# Designing a minibinder against a cyclic-phosphate processing Receiver domain

This site on the cyclic-phosphate processing Receiver domain-containing protein sets leucine and aromatic side chains among arginines and aspartates, on a largely helical surface. A binder has to cover the greasy patches without stranding the neighbouring charges away from water. All structures and binding changes here are computed, not measured.

Target sequence: MNYKLFLDDERHPAEDGWVVARSSKEAIEIVTQRGMPQELALDHDLGFKVWGISGFGQSTEYDTSRTFVRWLIDELDAGRLKLPADFKYSVHSQNPVGSRWLLLTMADIVFQFQPV

Starting binder, 87 residues: REREISREEARKALVAVLGEEIVEKLLKKYGEEMILDLVRFVAILVYRGDPKAARELKARLMGRMSEEERRRAREAFEELRRAIEAQ

Computed backbone of the complex, before any changes:
């Protein structure tokens, strides 16, 4: 079943036709149920709560798409997921370190698992 | 079309990022051709932003790899990526 997955905790895709995941956990659940998307658009930072200077506020576990991407590698390596032959990805993170990690890691995934 | 990135260009770029000592260790461990061709793939795909050329390079490289060579390439790519990120 062909679909496009947009992983971003706040932003919306510019066009209709994307399934939106707001966390790494949600992205994992979607791919578990539907299989690998034909197109994947990634932000890096998915959930950040500012810890108050006075200690007043809430902290949550910091979520990034690295959790999702590492999970993808495990599933692809085990053969539980396959990349479509026309699989595409993009990265739209404004975090330069996170963006570099995603670009390099997704390049590795494409090299290893995408059919030619 | 523009020429592909050569292995010599890939080697120079990798040395500029990691230094000669780390590059020599990677080349010894995984083989010059494997490491430099992976660097060429990344350079084309990520830094030139030319996914068609990257897929064409991949098709040529992967068409000659056994299952064991593909597994070795995965290990090499992961180590290469970690080395680049540590810089």
């Amino acid at each position: 079943m062909n679909y496009k997955l947009f992983l971003d905790d706040e932003r919306h895709p510019a066009e209709d036709g994307w399934v939106v995941a707001r966390s790494s956990k949600e992205a994992i659940e979607i791919v578990t149920q539907r299989g690998m998307p034909q197109e994947l658009a990634l932000d890096h930072d998915l959930g950040f709560k500012v810890w108050g200077i006075s200690g007043f506020g809430q902290s949550t576990e910091y979520d990034t798409s690295r959790t999702f991407v590492r999970w993808l590698i495990d599933e692809l390596d085990a053969g539980r997921l396959k990349l479509p032959a026309d699989f595409k990805y993009s990265v739209h993170s404004q975090n330069p370190v996170g963006s570099r990690w995603l670009l390099l890691t997704m390049a590795d995934i494409v090299f290893q698992f995408q059919p030619v | 079309r523009e020429r592909e990135i050569s292995r010599e260009e890939a080697r120079k770029a990798l040395v500029a990022v990691l230094g000669e000592e780390i590059v020599e260790k990677l080349l010894k461990k995984y083989g010059e051709e494997m490491i430099l061709d992976l660097v060429r793939f990344v350079a084309i795909l990520v830094y030139r932003g030319d996914p068609k050329a990257a897929r064409e390079l991949k098709a040529r490289l992967m068409g000659r790899m056994s299952e064991e060579e593909r597994r070795r390439a995965r290990e090499a790519f992961e180590e290469l990526r970690r080395a680049i990120e540590a810089q």

Each mutant is built on the incumbent, the best design so far, and compared with it. Substitutions are always in the binder and carry forward only where stated.

## Arg81Tyr

Binder Arg81, on helix 5, lies against target Thr105 and forms a salt bridge with target Asp108. Adding Arg81Tyr is predicted to make binding weaker. The mutant has no reliable placement, but a plausible cost is the charge pair, which neutral tyrosine cannot supply.

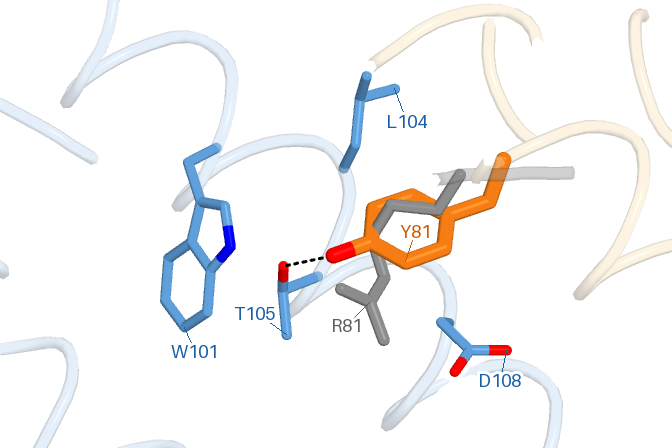
Arg81Tyr near target Trp101, Leu104, Thr105 and Asp108, with the old side chain gray, the new one orange and target residues blue. Throughout, dashed lines are the polar contacts of just the one model drawn; the text counts only contacts that most of the models share.

## Ala59Leu

Binder Ala59, on helix 4, just grazes target Val116. The Ala59Leu mutant is expected to bind about as strongly as the incumbent. Leucine rests against Val116, and binder Arg55 gains a hydrogen bond to the backbone of target Ala85. Val116 ends the target chain, so covering it may be worth little.

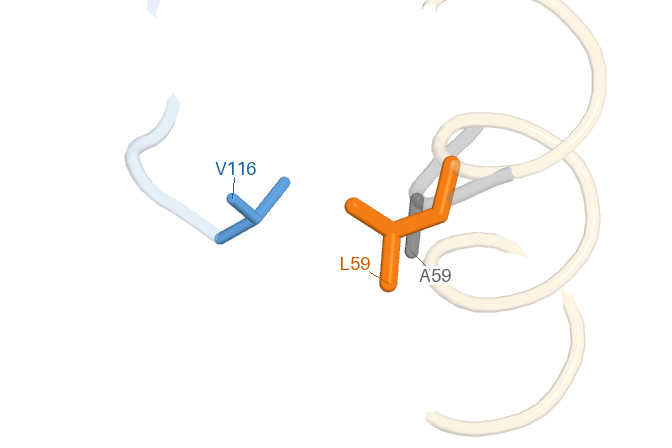
Ala59Leu beside target Val116.

## Lys58Phe/Ile84Gln

Binder Lys58, on helix 4, hydrogen-bonds to the backbone of target Val110, Phe111 and Gln114 and touches Phe111 and Val116. Binder Ile84, on helix 5, meets target Leu104. The double mutant is predicted to be a far worse binder than the incumbent. Its position on the target is uncertain. Phenylalanine cannot donate those hydrogen bonds and glutamine makes a hydrophobic contact polar, so either could be responsible.

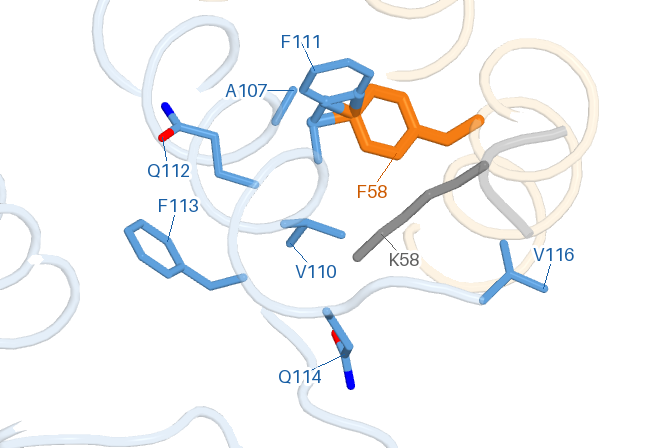
Lys58Phe near target Val110, Phe111, Gln114 and Val116.

## Phe41Leu

Binder Phe41, on helix 3, sits against target Ala107 and Phe111. Phe41Leu is expected to weaken binding greatly. No trustworthy complex emerges. Since leucine is also hydrophobic, the ring's size and flat shape probably matter.

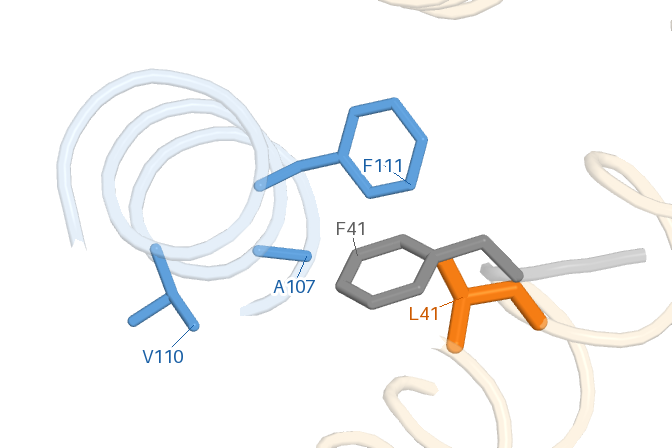
Phe41Leu near target Ala107, Val110 and Phe111.

## Phe77Leu/Glu85Lys

On helix 5, binder Phe77 contacts target Asp108 and Phe111, while binder Glu85 leans on target Trp101. This mutant is computed to bind much less strongly. Its docking is unresolved. Losing the ring could leave a gap, and lysine could be repelled by nearby target arginines, but the effects cannot be separated.

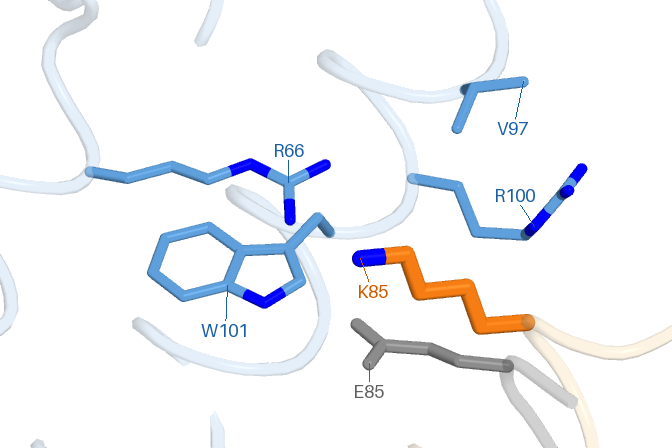
Glu85Lys near target Arg66, Val97, Arg100 and Trp101.

## Leu45Lys/Arg81Lys

Binder Leu45, on helix 3, covers target Ala107, and binder Arg81 meets target Thr105 and Asp108. The pair is modelled as a far worse binder than the incumbent. It has no dependable binding geometry. Burying a charge at 45 may be costly, and lysine at 81 keeps the charge but lacks arginine's broad hydrogen-bonding head. Neither is tested alone.

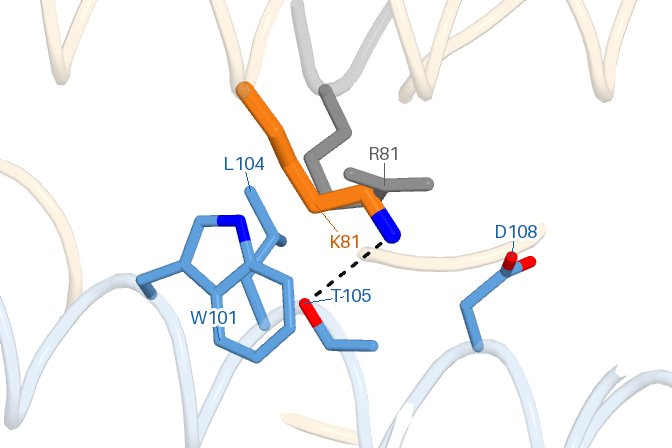
Arg81Lys near target Trp101, Leu104, Thr105 and Asp108.

## Leu80Met

Binder Leu80, on helix 5, makes no lasting target contact. Adding Leu80Met is expected to make binding much tighter, and this mutant becomes the incumbent. Methionine only brushes target Leu104, while binder Arg55 gains contact with target Val116 and binder Gln87 hydrogen-bonds to target Arg100. So light a touch hardly explains the gain. Perhaps the flexible, unbranched chain lets the surrounding interface settle.

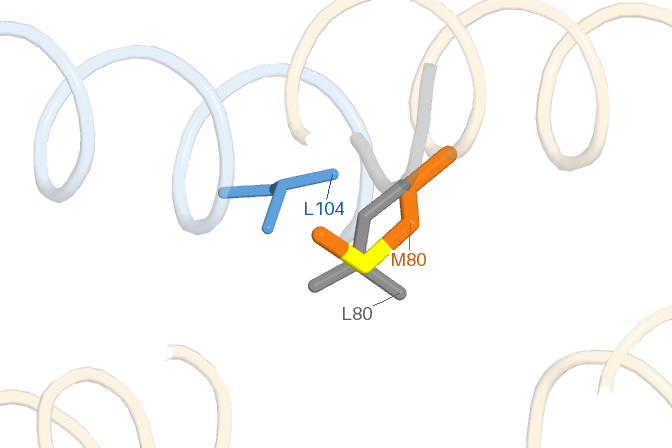
Leu80Met beside target Leu104, with the old binder laid onto the new pose.

## Lys58Tyr/Arg81Phe

Binder Lys58 bonds to the target backbone around Phe111. Binder Arg81 now spans target Trp101, Leu104 and Thr105 while pairing with Asp108. The Lys58Tyr/Arg81Phe mutant is computed to bind far less strongly. It cannot be placed with confidence. Both substitutions trade a charged hydrogen-bond donor for a ring, and either or both may do the damage.

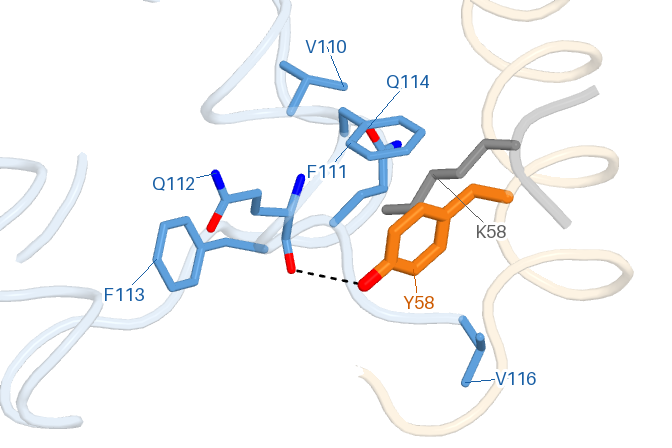
Lys58Tyr near target Val110, Phe111, Gln114 and Val116.

## Met80Tyr

Binder Met80 lightly touches target Leu104. Met80Tyr is predicted to give a much worse binder than the incumbent. Tyrosine makes fuller contact with Leu104, but binder Val17, Val42 and Arg55 lose target Arg100, Ala107 and Val116, respectively. The rigid ring may win its contact by pushing other parts away.

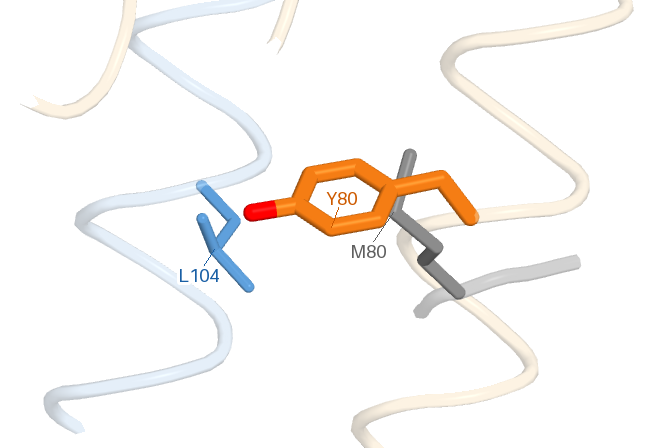
Met80Tyr beside target Leu104.

## Phe77Arg

Binder Phe77 lies across target Leu104, Asp108 and Phe111. Introducing Phe77Arg makes the modelled binding far weaker. No convincing arrangement is found. Arginine could in principle pair with Asp108, but likely covers the hydrophobic neighbours poorly.

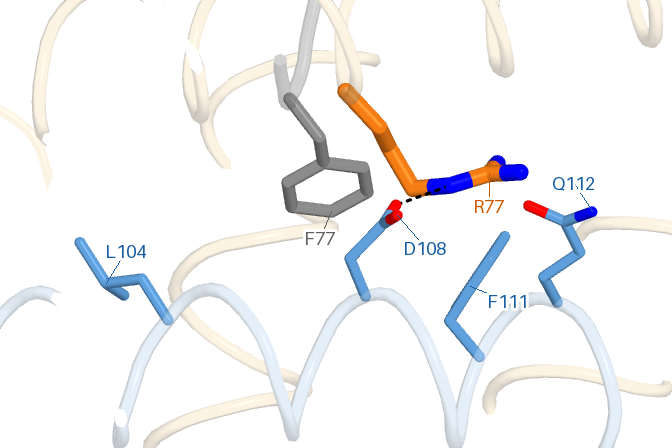
Phe77Arg near target Leu104, Asp108, Phe111 and Gln112.

## Phe77Asn

Here the same binder ring, spanning target Leu104, Asp108 and Phe111, gives way to a small amide. The Phe77Asn mutant is expected to bind much less strongly. Its placement is also doubtful. With arginine and asparagine both disfavored, the position appears to need nonpolar bulk.

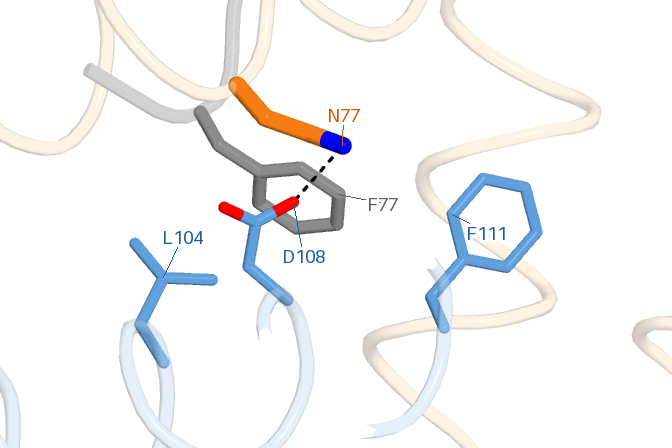
Phe77Asn near target Leu104, Asp108 and Phe111.

## Met65Val

Binder Met65 sits in a loop with no persistent target contact. Met65Val is computed to be a worse binder than the incumbent. Valine makes no steady contact either. Binder Phe41 and Arg55 gain target Val110 and Gln114, but binder Val17, Ile84 and Glu85 lose target Arg100, Trp101 and Arg70, respectively. The effect seems indirect, perhaps through a change in the loop's shape.

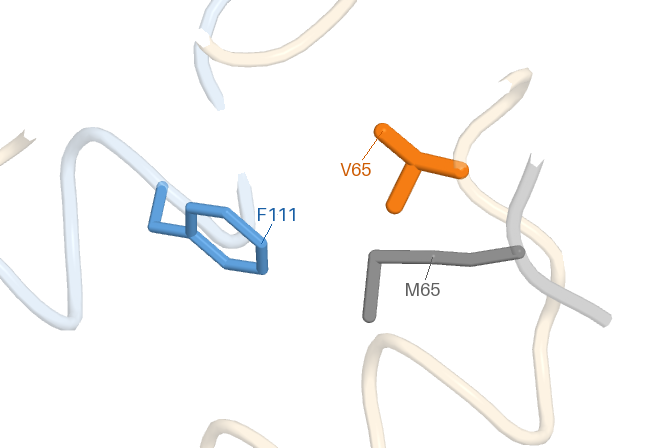
Met65Val near target Phe111, with the old binder laid onto the new pose.

## Asp50Gly/Arg74Lys

Binder Asp50, in a loop, has no regular target partner. Binder Arg74, on helix 5, forms a salt bridge with target Asp77 and both touches and hydrogen-bonds to target Gln112. Together, these substitutions are expected to leave binding about the same, so the incumbent stands. Gly50 stays out of contact, Lys74 keeps only the touch on Gln112, and binder Phe41 gains target Val110. The salt bridge seems dispensable here, unless other changes offset its loss.

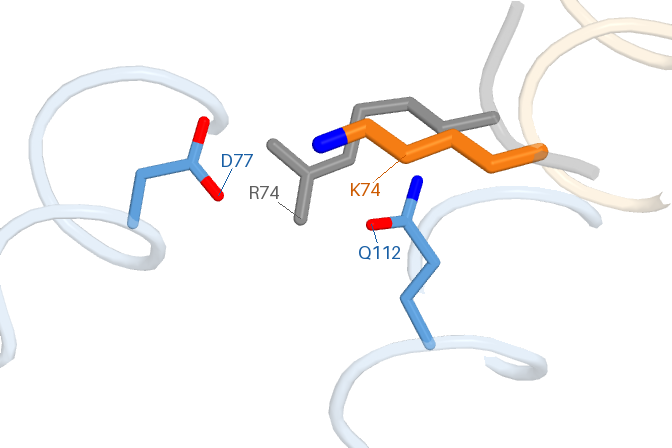
Arg74Lys near target Asp77 and Gln112.

## Ala73Ser

Binder Ala73, on helix 5, does not steadily engage the target. The Ala73Ser mutant is predicted to bind more strongly, and it becomes the incumbent. The new hydroxyl hydrogen-bonds to target Gln112, which plausibly explains the gain: a polar partner is reached with very little added bulk.

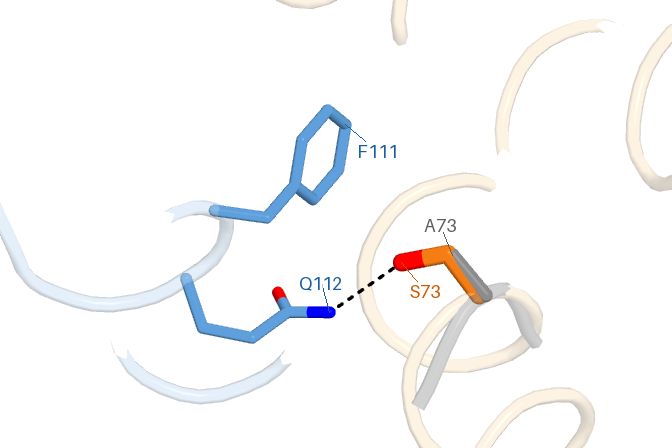
Ala73Ser near target Phe111 and Gln112.

## Arg74Pro

Binder Arg74 pairs with target Asp77 and rests on target Gln112. Arg74Pro is modelled as a far worse binder than the incumbent. Proline still touches Gln112, but the binder shifts, its Phe41 leaves target Ala107, and its Ser73 loses the bond to Gln112. Lacking a backbone NH, proline probably distorts helix 5.

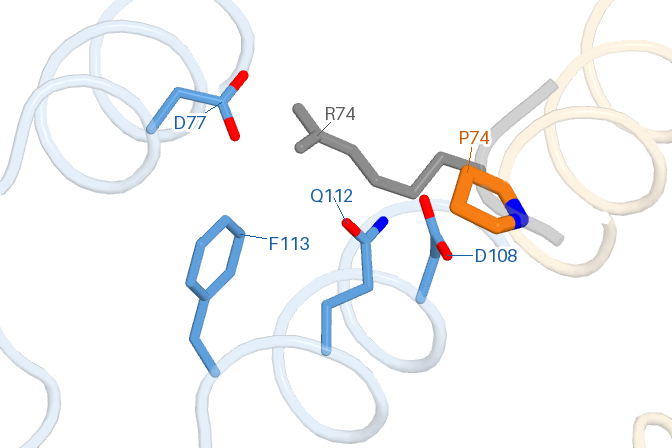
Arg74Pro near target Asp77, Asp108, Gln112 and Phe113.

## Arg74Trp

The same binder arginine, with its links to target Asp77 and Gln112, is replaced by an indole. Adding Arg74Trp is expected to make binding weaker. Tryptophan contacts target Ile73, Asp108, Gln112 and Phe113, but makes no salt bridge. Lysine lost that bridge too with no net penalty, so the likelier problem is a bulky, uncharged ring beside acidic residues.

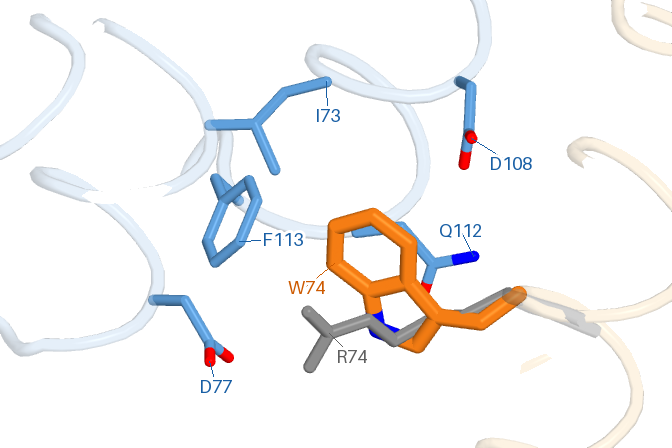
Arg74Trp near target Ile73, Asp77, Asp108, Gln112 and Phe113.

## Phe77Arg with Ser73 present

Binder Phe77 still spans target Leu104, Asp108 and Phe111 in the incumbent carrying Ser73. On this background, the Phe77Arg mutant is computed to bind far less strongly. Arginine touches Phe111, forms a salt bridge with Asp108 and hydrogen-bonds to Gln112, but leaves Leu104. Binder Ser73, Arg74 and Arg81 lose their links to target Gln112, Asp77 and Trp101, respectively. The new polar bonds apparently come at the expense of existing ones and of hydrophobic cover.

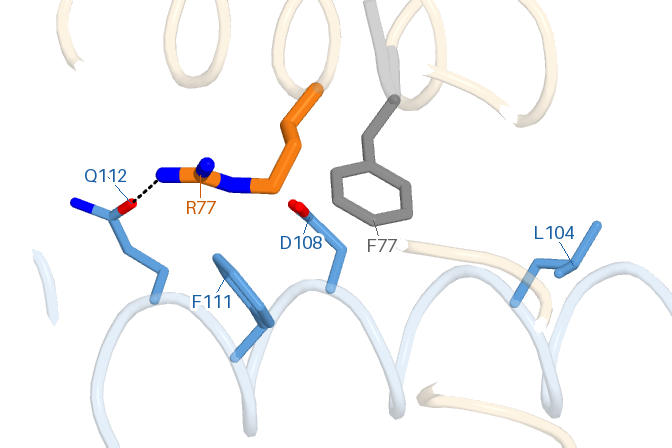
Phe77Arg near target Leu104, Asp108, Phe111 and Gln112.

## Val46Ser/Pro51Glu

Binder Val46, on helix 3, touches target Leu103, while binder Pro51, on helix 4, has no stable target contact. The double mutant is predicted to be a better binder than the incumbent and takes its place.

Ser46 keeps the Leu103 contact and hydrogen-bonds to that residue's backbone and to target Tyr89. Glu51 lies against target Lys88, though without a salt bridge. Binder Val42 and Met80 gain contact with target Leu104, and binder Tyr47 with Leu103, while binder Glu85 loses a salt bridge to target Arg66. Better polar matching along this strand edge may explain the result, but neither substitution can be credited alone.

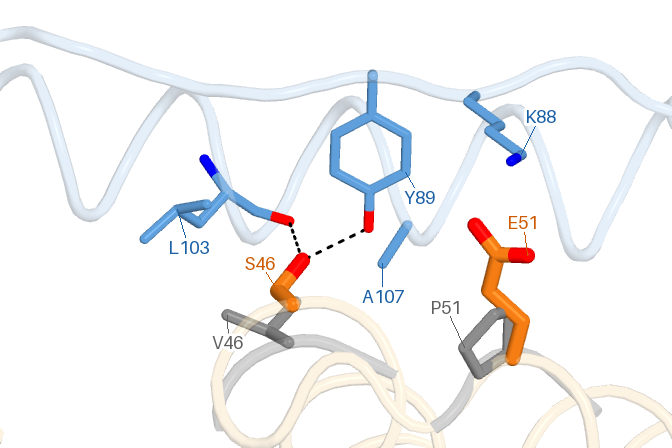
Val46Ser/Pro51Glu near target Lys88, Tyr89, Leu103 and Ala107.

## Met80Trp

Binder Met80 now sits firmly against target Leu104. Met80Trp is expected to weaken binding sharply. The mutant has no well-defined position on the target. Together with the tyrosine result, this suggests too little room for a large ring.

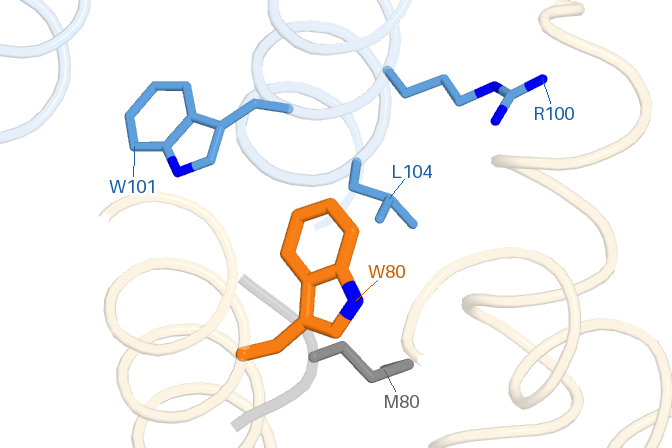
Met80Trp near target Arg100, Trp101 and Leu104.

## The resulting design

The best design carries Val46Ser/Pro51Glu/Ala73Ser/Leu80Met. It is predicted to bind far better than the start, with a confidently modelled interface.

Final binder: REREISREEARKALVAVLGEEIVEKLLKKYGEEMILDLVRFVAILSYRGDEKAARELKARLMGRMSEEERRRSREAFEEMRRAIEAQ

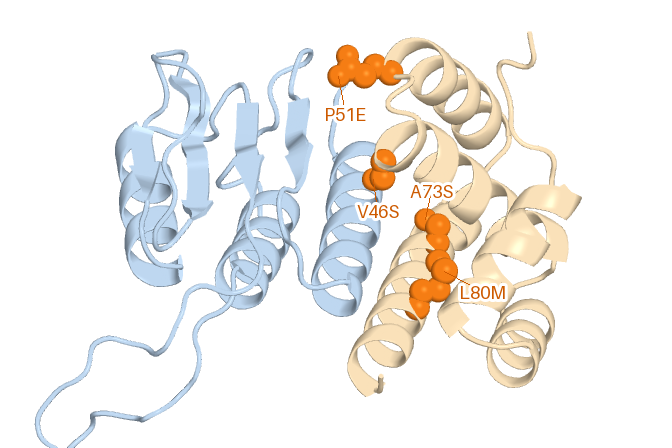
The whole final complex, with the target pale blue, the binder pale orange and side chains that differ from the start as orange spheres.

## What this target wants

The predictions favor close hydrophobic cover of the target helix bearing Leu104, Ala107 and Phe111. Binder Phe41 and Phe77 are best left aromatic, and flexible methionine is preferred at 80 over leucine or large rings. Binder Leu38, Val42, Leu45, Leu61, Met62, Met65 and Ile84 complete the cover, though of these only Met65 is tested alone.

Around that patch, they favor Arg81 opposite target Asp108 and a long, positively charged side chain at 74. Binder Lys58 against the target backbone and Glu85 near target Arg70 and Trp101 also look worth keeping, on the weaker evidence of double mutants. Small hydrogen-bonding groups suit the rim: Ser73 for target Gln112, and Ser46, together with Glu51, for the edge at target Lys88, Tyr89 and Leu103.

The predictions argue against polar residues at 77, a smaller side chain at 41, valine at 65, proline at 74, and tyrosine or tryptophan crowded in at 74, 80 or 81. A new contact is favored only when the rest of the interface can accommodate it.